Substitutions in a minibinder against photoactive yellow protein

The binder covers a surface of photoactive yellow protein from Actinomycetes made up of a strand, nearby loops bearing phenylalanine, methionine and proline side chains, and a few helical positions. Several charged residues lie alongside these nonpolar groups. All structures and binding effects described here are computed, and none is measured.

Target sequence: MKSDEKSSTAWPDDPHDWPTFSDAALLQWLDGHEIRDTDLLDFGVITIRSDDRVIGYNRYESGRAGIRAERVLGRDLFVDVAPCLNNFMVAERYRTDGDLDEELDYVFTFRMRPTPVRLRLLAAAGGHRRYLAIRPR

Starting minibinder, 91 residues: PTEEERKTVRGYFLEMQKNTVPFLAKRGRPPLEALLSNVNLYKNVLKHYGITADDLKDELEELKEKIKEEGYDDAEEVVKEVYEELKKVLQ

This is the structural model for those sequences.
């Protein structure tokens, strides 16, 4: 993993090789990396195309949800995989033309098990990829 | 399910409803359609835990206050409609 180390900093010289959930540059990192690089993250990331088809489902999210990536790849996130996200708070946010970077508390209802999470909805205007970041709370 | 589990699930449902209200208010949207949509999303979970519409009356009062807080002038009508939908789907 890559970092830009300098010898004269007052901070630790070993910066994170990957961003945190709350990192202001998370969207830039996601857009600048291969989808498989999301397996480096210690939080869930689902990557979708503009047509809502899942093209990325990282290792953290697969473990958290108990769902293998091959069962969700290629499927519509909001109609098929996670209909509990198909509402004004989540799915509709991706329908805007502008940049998207919104966080919200959410409760998943998968498998009749309400699960409190923190979501971060990320997309660059005109970009081809959109992201849903998921952290337990 | 235990009473503690039922209380937790009621709390999660209320949290979803309460978080939805300011989200809509910021966007100039009326609240009813989205709050009814949340009822539909949660109906099977609520039913699974044996939660009735009457079990949710305290939560609905809290929701009403949140709707008023966000500046809507129809909170009573909105909560009444949410309650009636809950009665319909949880029977």
């Amino acid at each position: 993993m890559k970092s830009d180390e300098k010898s004269s900093t007052a901070w630790p010289d070993d910066p994170h090789d990957w961003p945190t959930f709350s990192d202001a540059a998370l969207l830039q990192w996601l857009d600048g990396h291969e989808i498989r690089d999301t397996d480096l993250l210690d939080f869930g990331v689902i990557t979708i195309r503009s047509d809502d088809r899942v093209i990325g489902y990282n290792r953290y999210e697969s473990g958290r949800a108990g769902i293998r990536a091959e069962r969700v790849l290629g499927r519509d996130l909001f109609v098929d995989v996670a209909p509990c996200l198909n509402n004004f708070m989540v799915a509709e946010r991706y329908r805007t033309d502008g940049d998207l970077d919104e966080e919200l508390d959410y409760v998943f209802t998968f498998r009749m098990r309400p699960t409190p999470v923190r979501l971060r909805l990320l997309a660059a205007a005109g970009g081809h990829r959109r992201y849903l970041a998921i952290r337990p709370r | 399910p235990t009473e503690e589990e039922r209380k937790t699930v009621r709390g999660y449902f209320l949290e979803m409803q309460k978080n939805t209200v300011p989200f809509l208010a910021k966007r100039g949207r009326p609240p009813l359609e989205a709050l009814l949509s949340n009822v539909n999303l949660y109906k099977n979970v609520l039913k699974h835990y044996g939660i009735t519409a009457d079990d949710l009356k305290d939560e609905l009062e809290e929701l009403k206050e949140k709707i008023k807080e966000e500046g809507y002038d129809d909170a009573e009508e909105v909560v009444k409609e949410v309650y009636e939908e809950l009665k319909k789907v949880l029977q």

The binder's first helix lies against target strand residues Asp105 to Val107 and extends to target Met89, Arg93 and Glu102. Its second helix meets target Cys84, Asn87 and Phe88, along with the loop carrying target Thr109, Met112 and Pro114. Each trial is built on and compared with the baseline, the best design up to that point. Residues belong to the binder unless assigned to the target.

Trial 1. Binding is evaluated for Tyr12Gly + Leu41Ile, which is predicted neither to help nor to hurt. Glycine in the first helix gives up the ring's contacts with target Pro114 and Pro116 and only grazes target Val107. Thr8 and Val9 now cover the prolines between them, which may compensate. In the second helix, isoleucine meets target Cys84 and Asn87 as leucine does. The starting design remains the baseline.

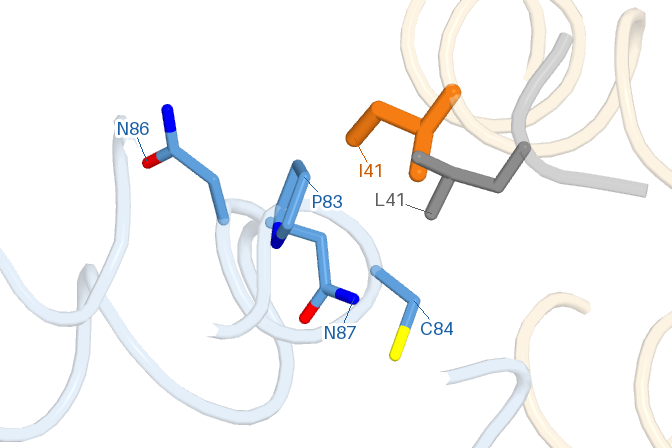
Leu41Ile, with the old side chain in gray, the new one in orange, and target Pro83, Cys84, Asn86 and Asn87 in blue. These views use one predicted model apiece and draw its polar contacts as dashes; the text follows the consensus of the predictions, so the two can differ.

Trial 2. Thr20Lys is flagged for a possible loss of predicted affinity. This first-helix position keeps its contact with target Met89 and adds target Phe88, while Glu33 loses touch with that ring. A charge beside nonpolar side chains may cost more than the added contact returns. Thr20 is kept.

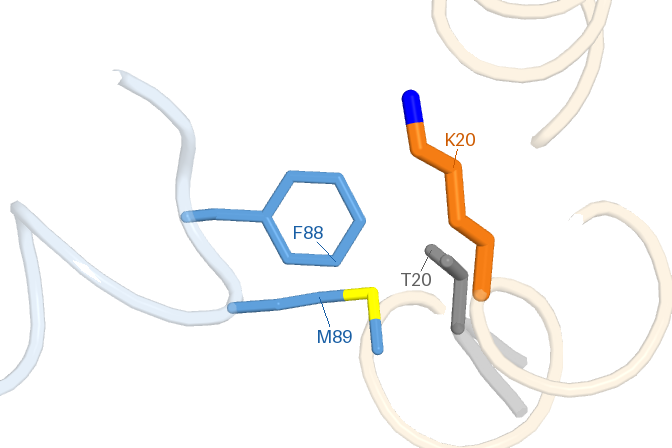
Thr20Lys beside target Phe88 and Met89.

Trial 3. When Glu15Arg + Leu41Asn is introduced, the modelled complex is weaker. Glu15, in the first helix, forms a salt bridge with target Arg137 but lies near the like charge of target Asp105. Arginine pairs with that aspartate instead. Asn41 retains target Cys84 but loses target Asn87. Either the exchanged salt bridge or the polar side chain at position 41 could be responsible, and neither substitution is kept.

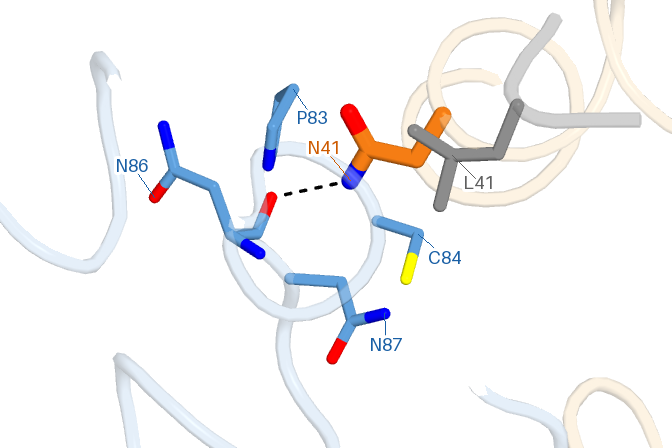
Leu41Asn with target Pro83, Cys84, Asn86 and Asn87.

Trial 4. Ser37Gln + Leu41Ile greatly improves predicted binding. Ser37, in the second helix, has no stable partner, whereas the longer glutamine rests against target Asn87 and hydrogen-bonds to the backbone of target Phe88. Ile41 preserves the contacts of leucine. The amide's reach to this loop is a plausible explanation, although neither substitution is tested alone. Both enter the baseline.

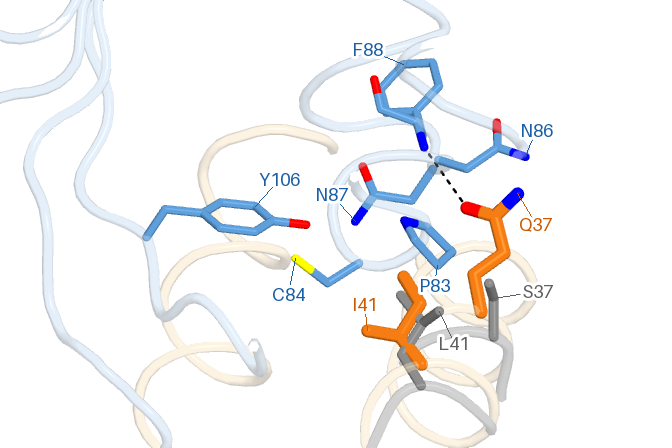
Ser37Gln + Leu41Ile with target Cys84, Asn87, Phe88 and Tyr106.

Trial 5. On evaluation, Glu81Ala neither helps nor hurts computed binding. The position lies in the fourth helix, and neither side chain makes a lasting contact with the target. The baseline is unchanged.

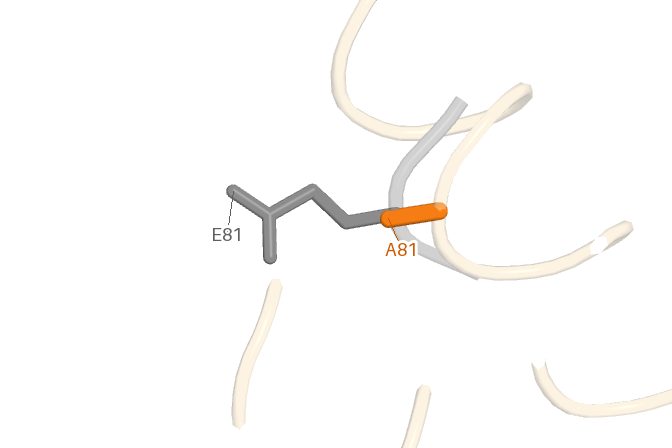
Glu81Ala, with no target residue near enough to be drawn.

Trial 6. Met16Leu is flagged as possibly neutral for predicted affinity. Methionine in the first helix lies against target Tyr106 and Val107. Leucine keeps only the former, and Tyr42 loses its hydrogen bond to the backbone of target Val107. These losses appear tolerable, but Met16 stays.

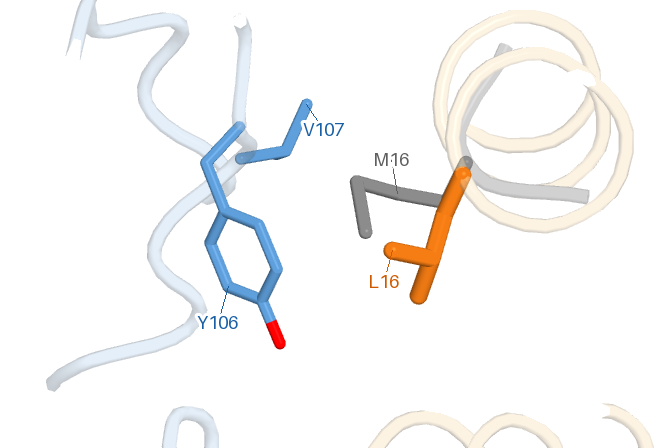
Met16Leu beside target Tyr106 and Val107.

Trial 7. When Asn44Ser is introduced, the complex is predicted to be about as tight as before. Both side chains touch target Met112 from the second helix, so the smaller one seems sufficient. The baseline retains Asn44.

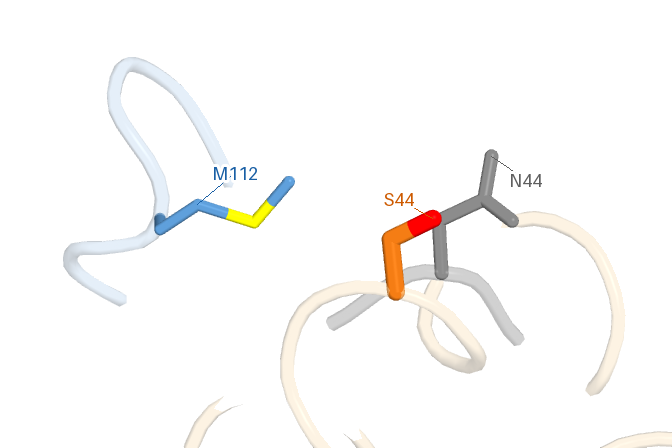
Asn44Ser beside target Met112.

Trial 8. Glu15Ala + Gln37Met greatly weakens predicted binding. Alanine forfeits the salt bridge to target Arg137, and methionine touches target Phe88 without bonding to its backbone. Arg27 also loses its salt bridge to target Glu102, and Met16 separates from target Val107. The lost polar interactions probably matter, but their shares cannot be separated. The baseline stands.

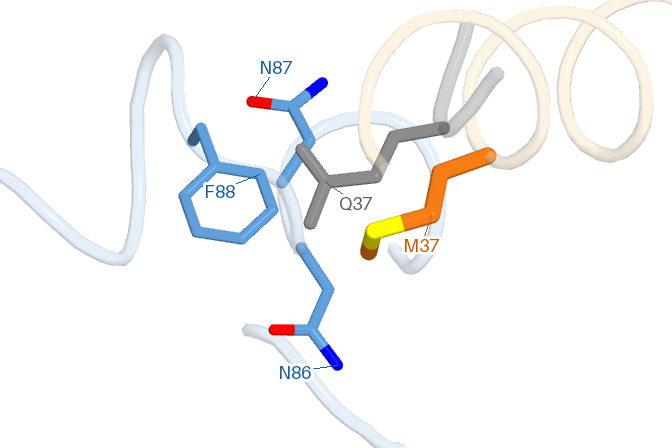
Gln37Met with target Asn86, Asn87 and Phe88.

Trial 9. Binding is computed for Leu24Phe + Arg29Tyr + Ile41Asn + Tyr49Val, which hurts it severely. The new rings at positions 24 and 29 maintain contact with target Phe88, and Phe24 adds target Met89. Asn41 gains a backbone hydrogen bond with target Thr109, but both it and Gln37 lose target Asn87. Val49, in the second helix, no longer reaches target Pro114. As in trial 3, asparagine at position 41 accompanies a loss without being isolated as its cause. Nothing is carried forward.

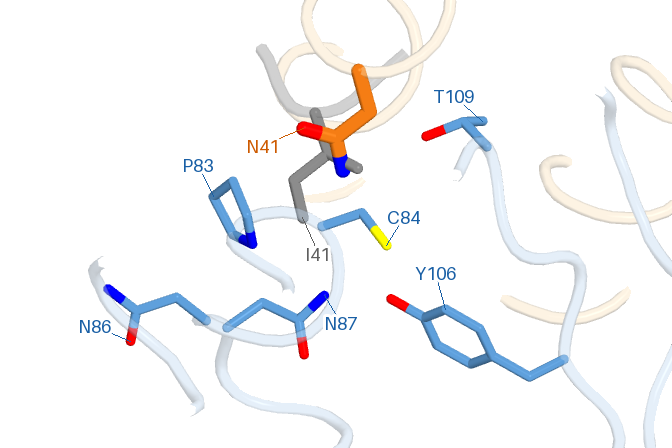
Ile41Asn with target Cys84, Asn87, Tyr106 and Thr109.

Trial 10. Pro22Lys + Arg29Lys + Tyr42Trp + His48Gly registers as possibly making no difference to predicted affinity. Tryptophan in the second helix trades the tyrosine's hydrogen bond for packing against target Val107 and Pro114, while keeping target Thr109. Lys29 loses target Phe88, Gly48 loses target Met112, and position 22 has no lasting contact in either form. Gains and losses may cancel, and the baseline is unchanged.

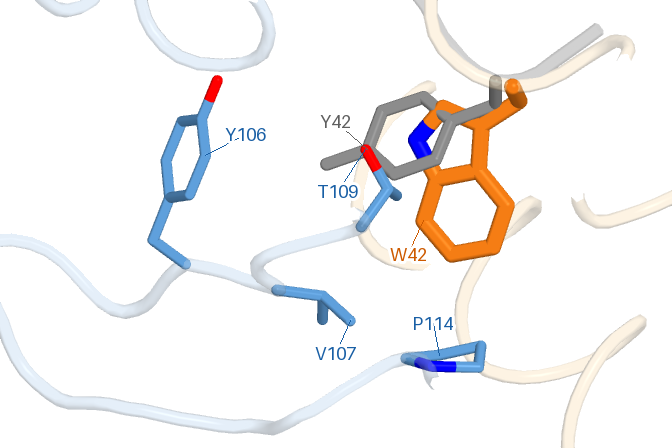
Tyr42Trp with target Tyr106, Val107, Thr109 and Pro114.

Trial 11. When Glu15Trp + Arg29Lys + Gln37Leu + Val45Met is introduced, the modelled complex is much weaker. Trp15 spreads over target Asp105, Tyr106, Val107 and Arg137 but cannot form a salt bridge. Leu37 keeps target Asn87 without the hydrogen bond to target Phe88, Lys29 again disengages, and Met45 has the same partners as valine. Added bulk apparently does not replace the lost interactions, and the set is dropped.

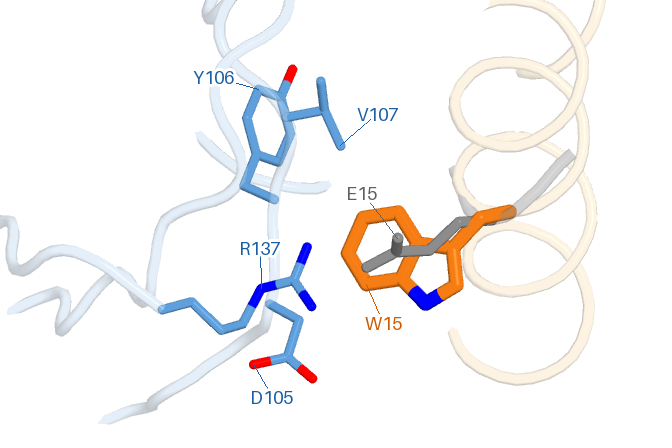
Glu15Trp with target Asp105, Tyr106, Val107 and Arg137.

Trial 12. Glu15Val + Arg27Val sharply weakens computed binding. The valines remove the first helix's salt bridges to target Arg137 and Glu102, and Phe23 loses target Met89. They also remove the like-charge approaches to target Asp105 and Arg93, which suggests that the favorable pairings together outweigh those repulsions. Neither valine is kept.

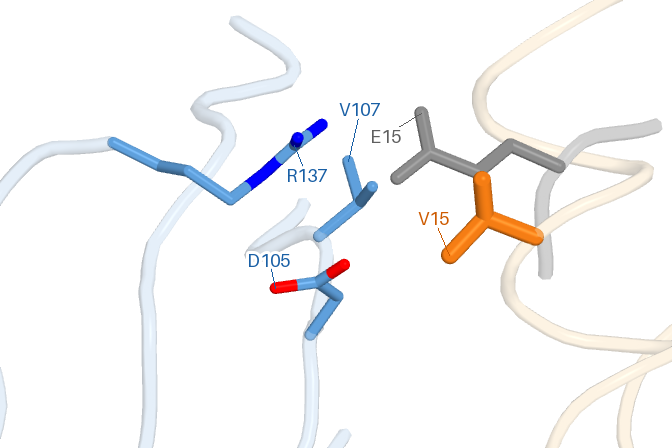
Glu15Val with target Asp105, Val107 and Arg137.

Trial 13. Evaluation of Phe23Arg + Gln37Ala + Tyr42Leu + Asn44Ile predicts a large loss of binding. In the baseline, Phe23 in the first helix lies against target Phe88, Met89 and Arg93, where an arginine could face both nonpolar groups and a like charge. The variant cannot be placed reliably on the target, however, so no new contacts are available to explain the result. The baseline stands.

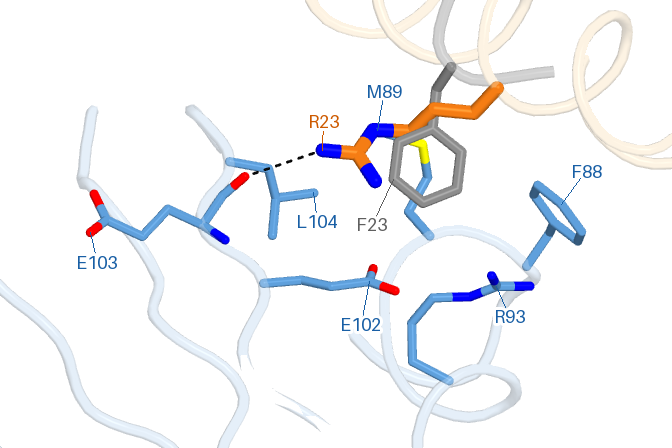
Phe23Arg with target Phe88, Met89, Arg93, Glu102 and Leu104.

Trial 14. Arg29Met is flagged as possibly leaving predicted affinity unchanged. From the loop between the first two helices, either side chain leans on target Phe88, so this contact does not seem to need a charge. Arg29 is retained.

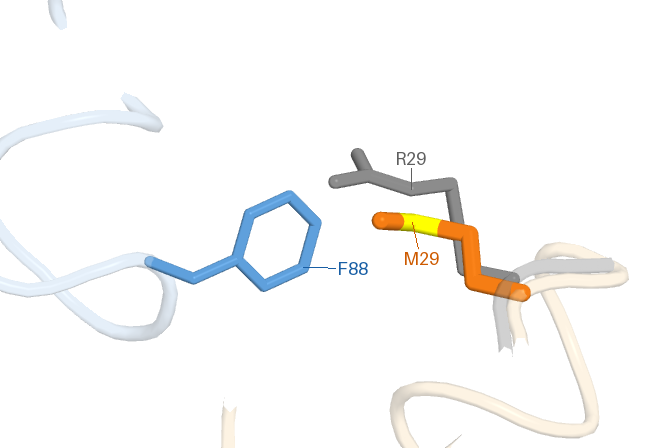
Arg29Met beside target Phe88.

Trial 15. With Glu15Gln + Thr20Ile + Gln37Met + Ile41Thr in place, the complex is expected to be much weaker. Gln15 reduces the salt bridge with target Arg137 to a hydrogen bond. Met37 loses target Asn87 and Phe88 and only brushes target Asn86, while Thr41 holds only target Cys84. Ile20 still meets target Met89. A new hydrogen bond from Asn19 to the backbone of target Asp105 evidently fails to compensate, and the set is dropped.

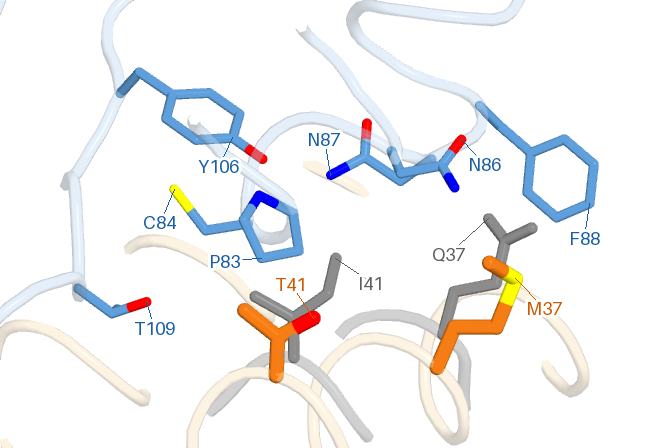
Gln37Met + Ile41Thr with target Cys84, Asn86, Asn87 and Phe88.

Trial 16. Tyr42Trp improves predicted binding. The hydrogen bond to the backbone of target Val107 is lost, but the larger ring spans target Val107, Thr109 and Pro114. Val9 also gains target Pro114, and Tyr49 hydrogen-bonds to the backbone of target Met112. Broad aromatic packing seems to suit this largely nonpolar patch, and the other substitutions in trial 10 probably masked the benefit. Trp42 joins the baseline.

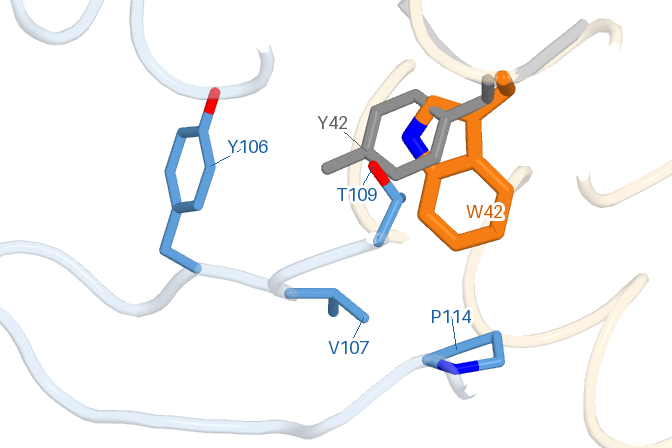
Tyr42Trp beside target Tyr106, Val107, Thr109 and Pro114.

Trial 17. Binding is evaluated for Glu15Asp + Arg27His + Ala34Thr + Gln37Asn, which is predicted to help. The shorter Asp15 keeps the salt bridge to target Arg137, touches target Val107 and no longer crowds target Asp105. His27 hydrogen-bonds to target Glu102 and rests against target Arg93 without the former like-charge approach, while Lys26 takes over the salt bridge to that glutamate. Thr34, in the second helix, gains target Met89. Asn37 loses the backbone hydrogen bond and only skims target Asn87, so that bond is dispensable in this setting. Reduced repulsion may explain the gain, but no substitution is isolated. All four are carried forward.

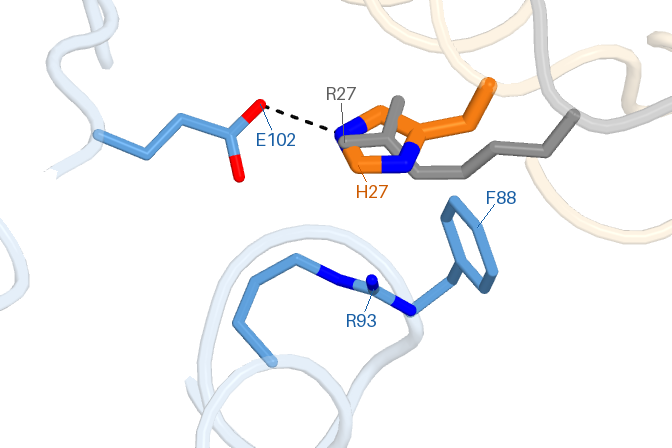
Arg27His with target Phe88, Arg93 and Glu102.

The best design of the series is that of trial 17, which differs from the start by Glu15Asp + Arg27His + Ala34Thr + Ser37Asn + Leu41Ile + Tyr42Trp. Its predicted binding is far better than that of the starting design, and its interface is modelled with confidence.

Final sequence: PTEEERKTVRGYFLDMQKNTVPFLAKHGRPPLETLLNNVNIWKNVLKHYGITADDLKDELEELKEKIKEEGYDDAEEVVKEVYEELKKVLQ

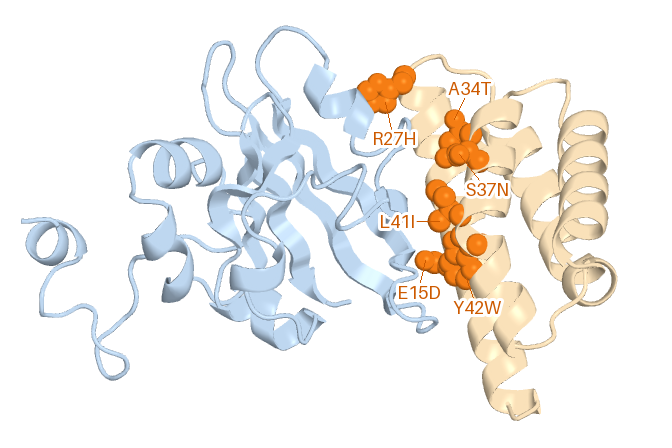
The final complex, with the target in pale blue, the binder in pale orange, and side chains that differ from the start as orange spheres.

The predictions favor a binder that covers both nonpolar patches of this surface. Tyr12, Met16, Trp42 and Val45 lie over the region around target Val107 and Pro114, and tryptophan at position 42 is the only improvement traced to a single substitution. Thr20, Phe23, Leu24 and Thr34 surround target Phe88 and Met89, where lysine at position 20 is disfavored.

The remaining preferences rest on combined substitutions and are less certain. They point to an acid at position 15 facing target Arg137, a polar partner at position 27 for target Glu102 that does not repel target Arg93, an amide at position 37, and isoleucine or leucine at position 41 beside target Cys84. Positions 12, 16, 29, 44 and 81 each tolerate at least one replacement. The predictions argue against removing the acid at position 15, placing nonpolar side chains at positions 27 or 37, and using a small polar residue at position 41.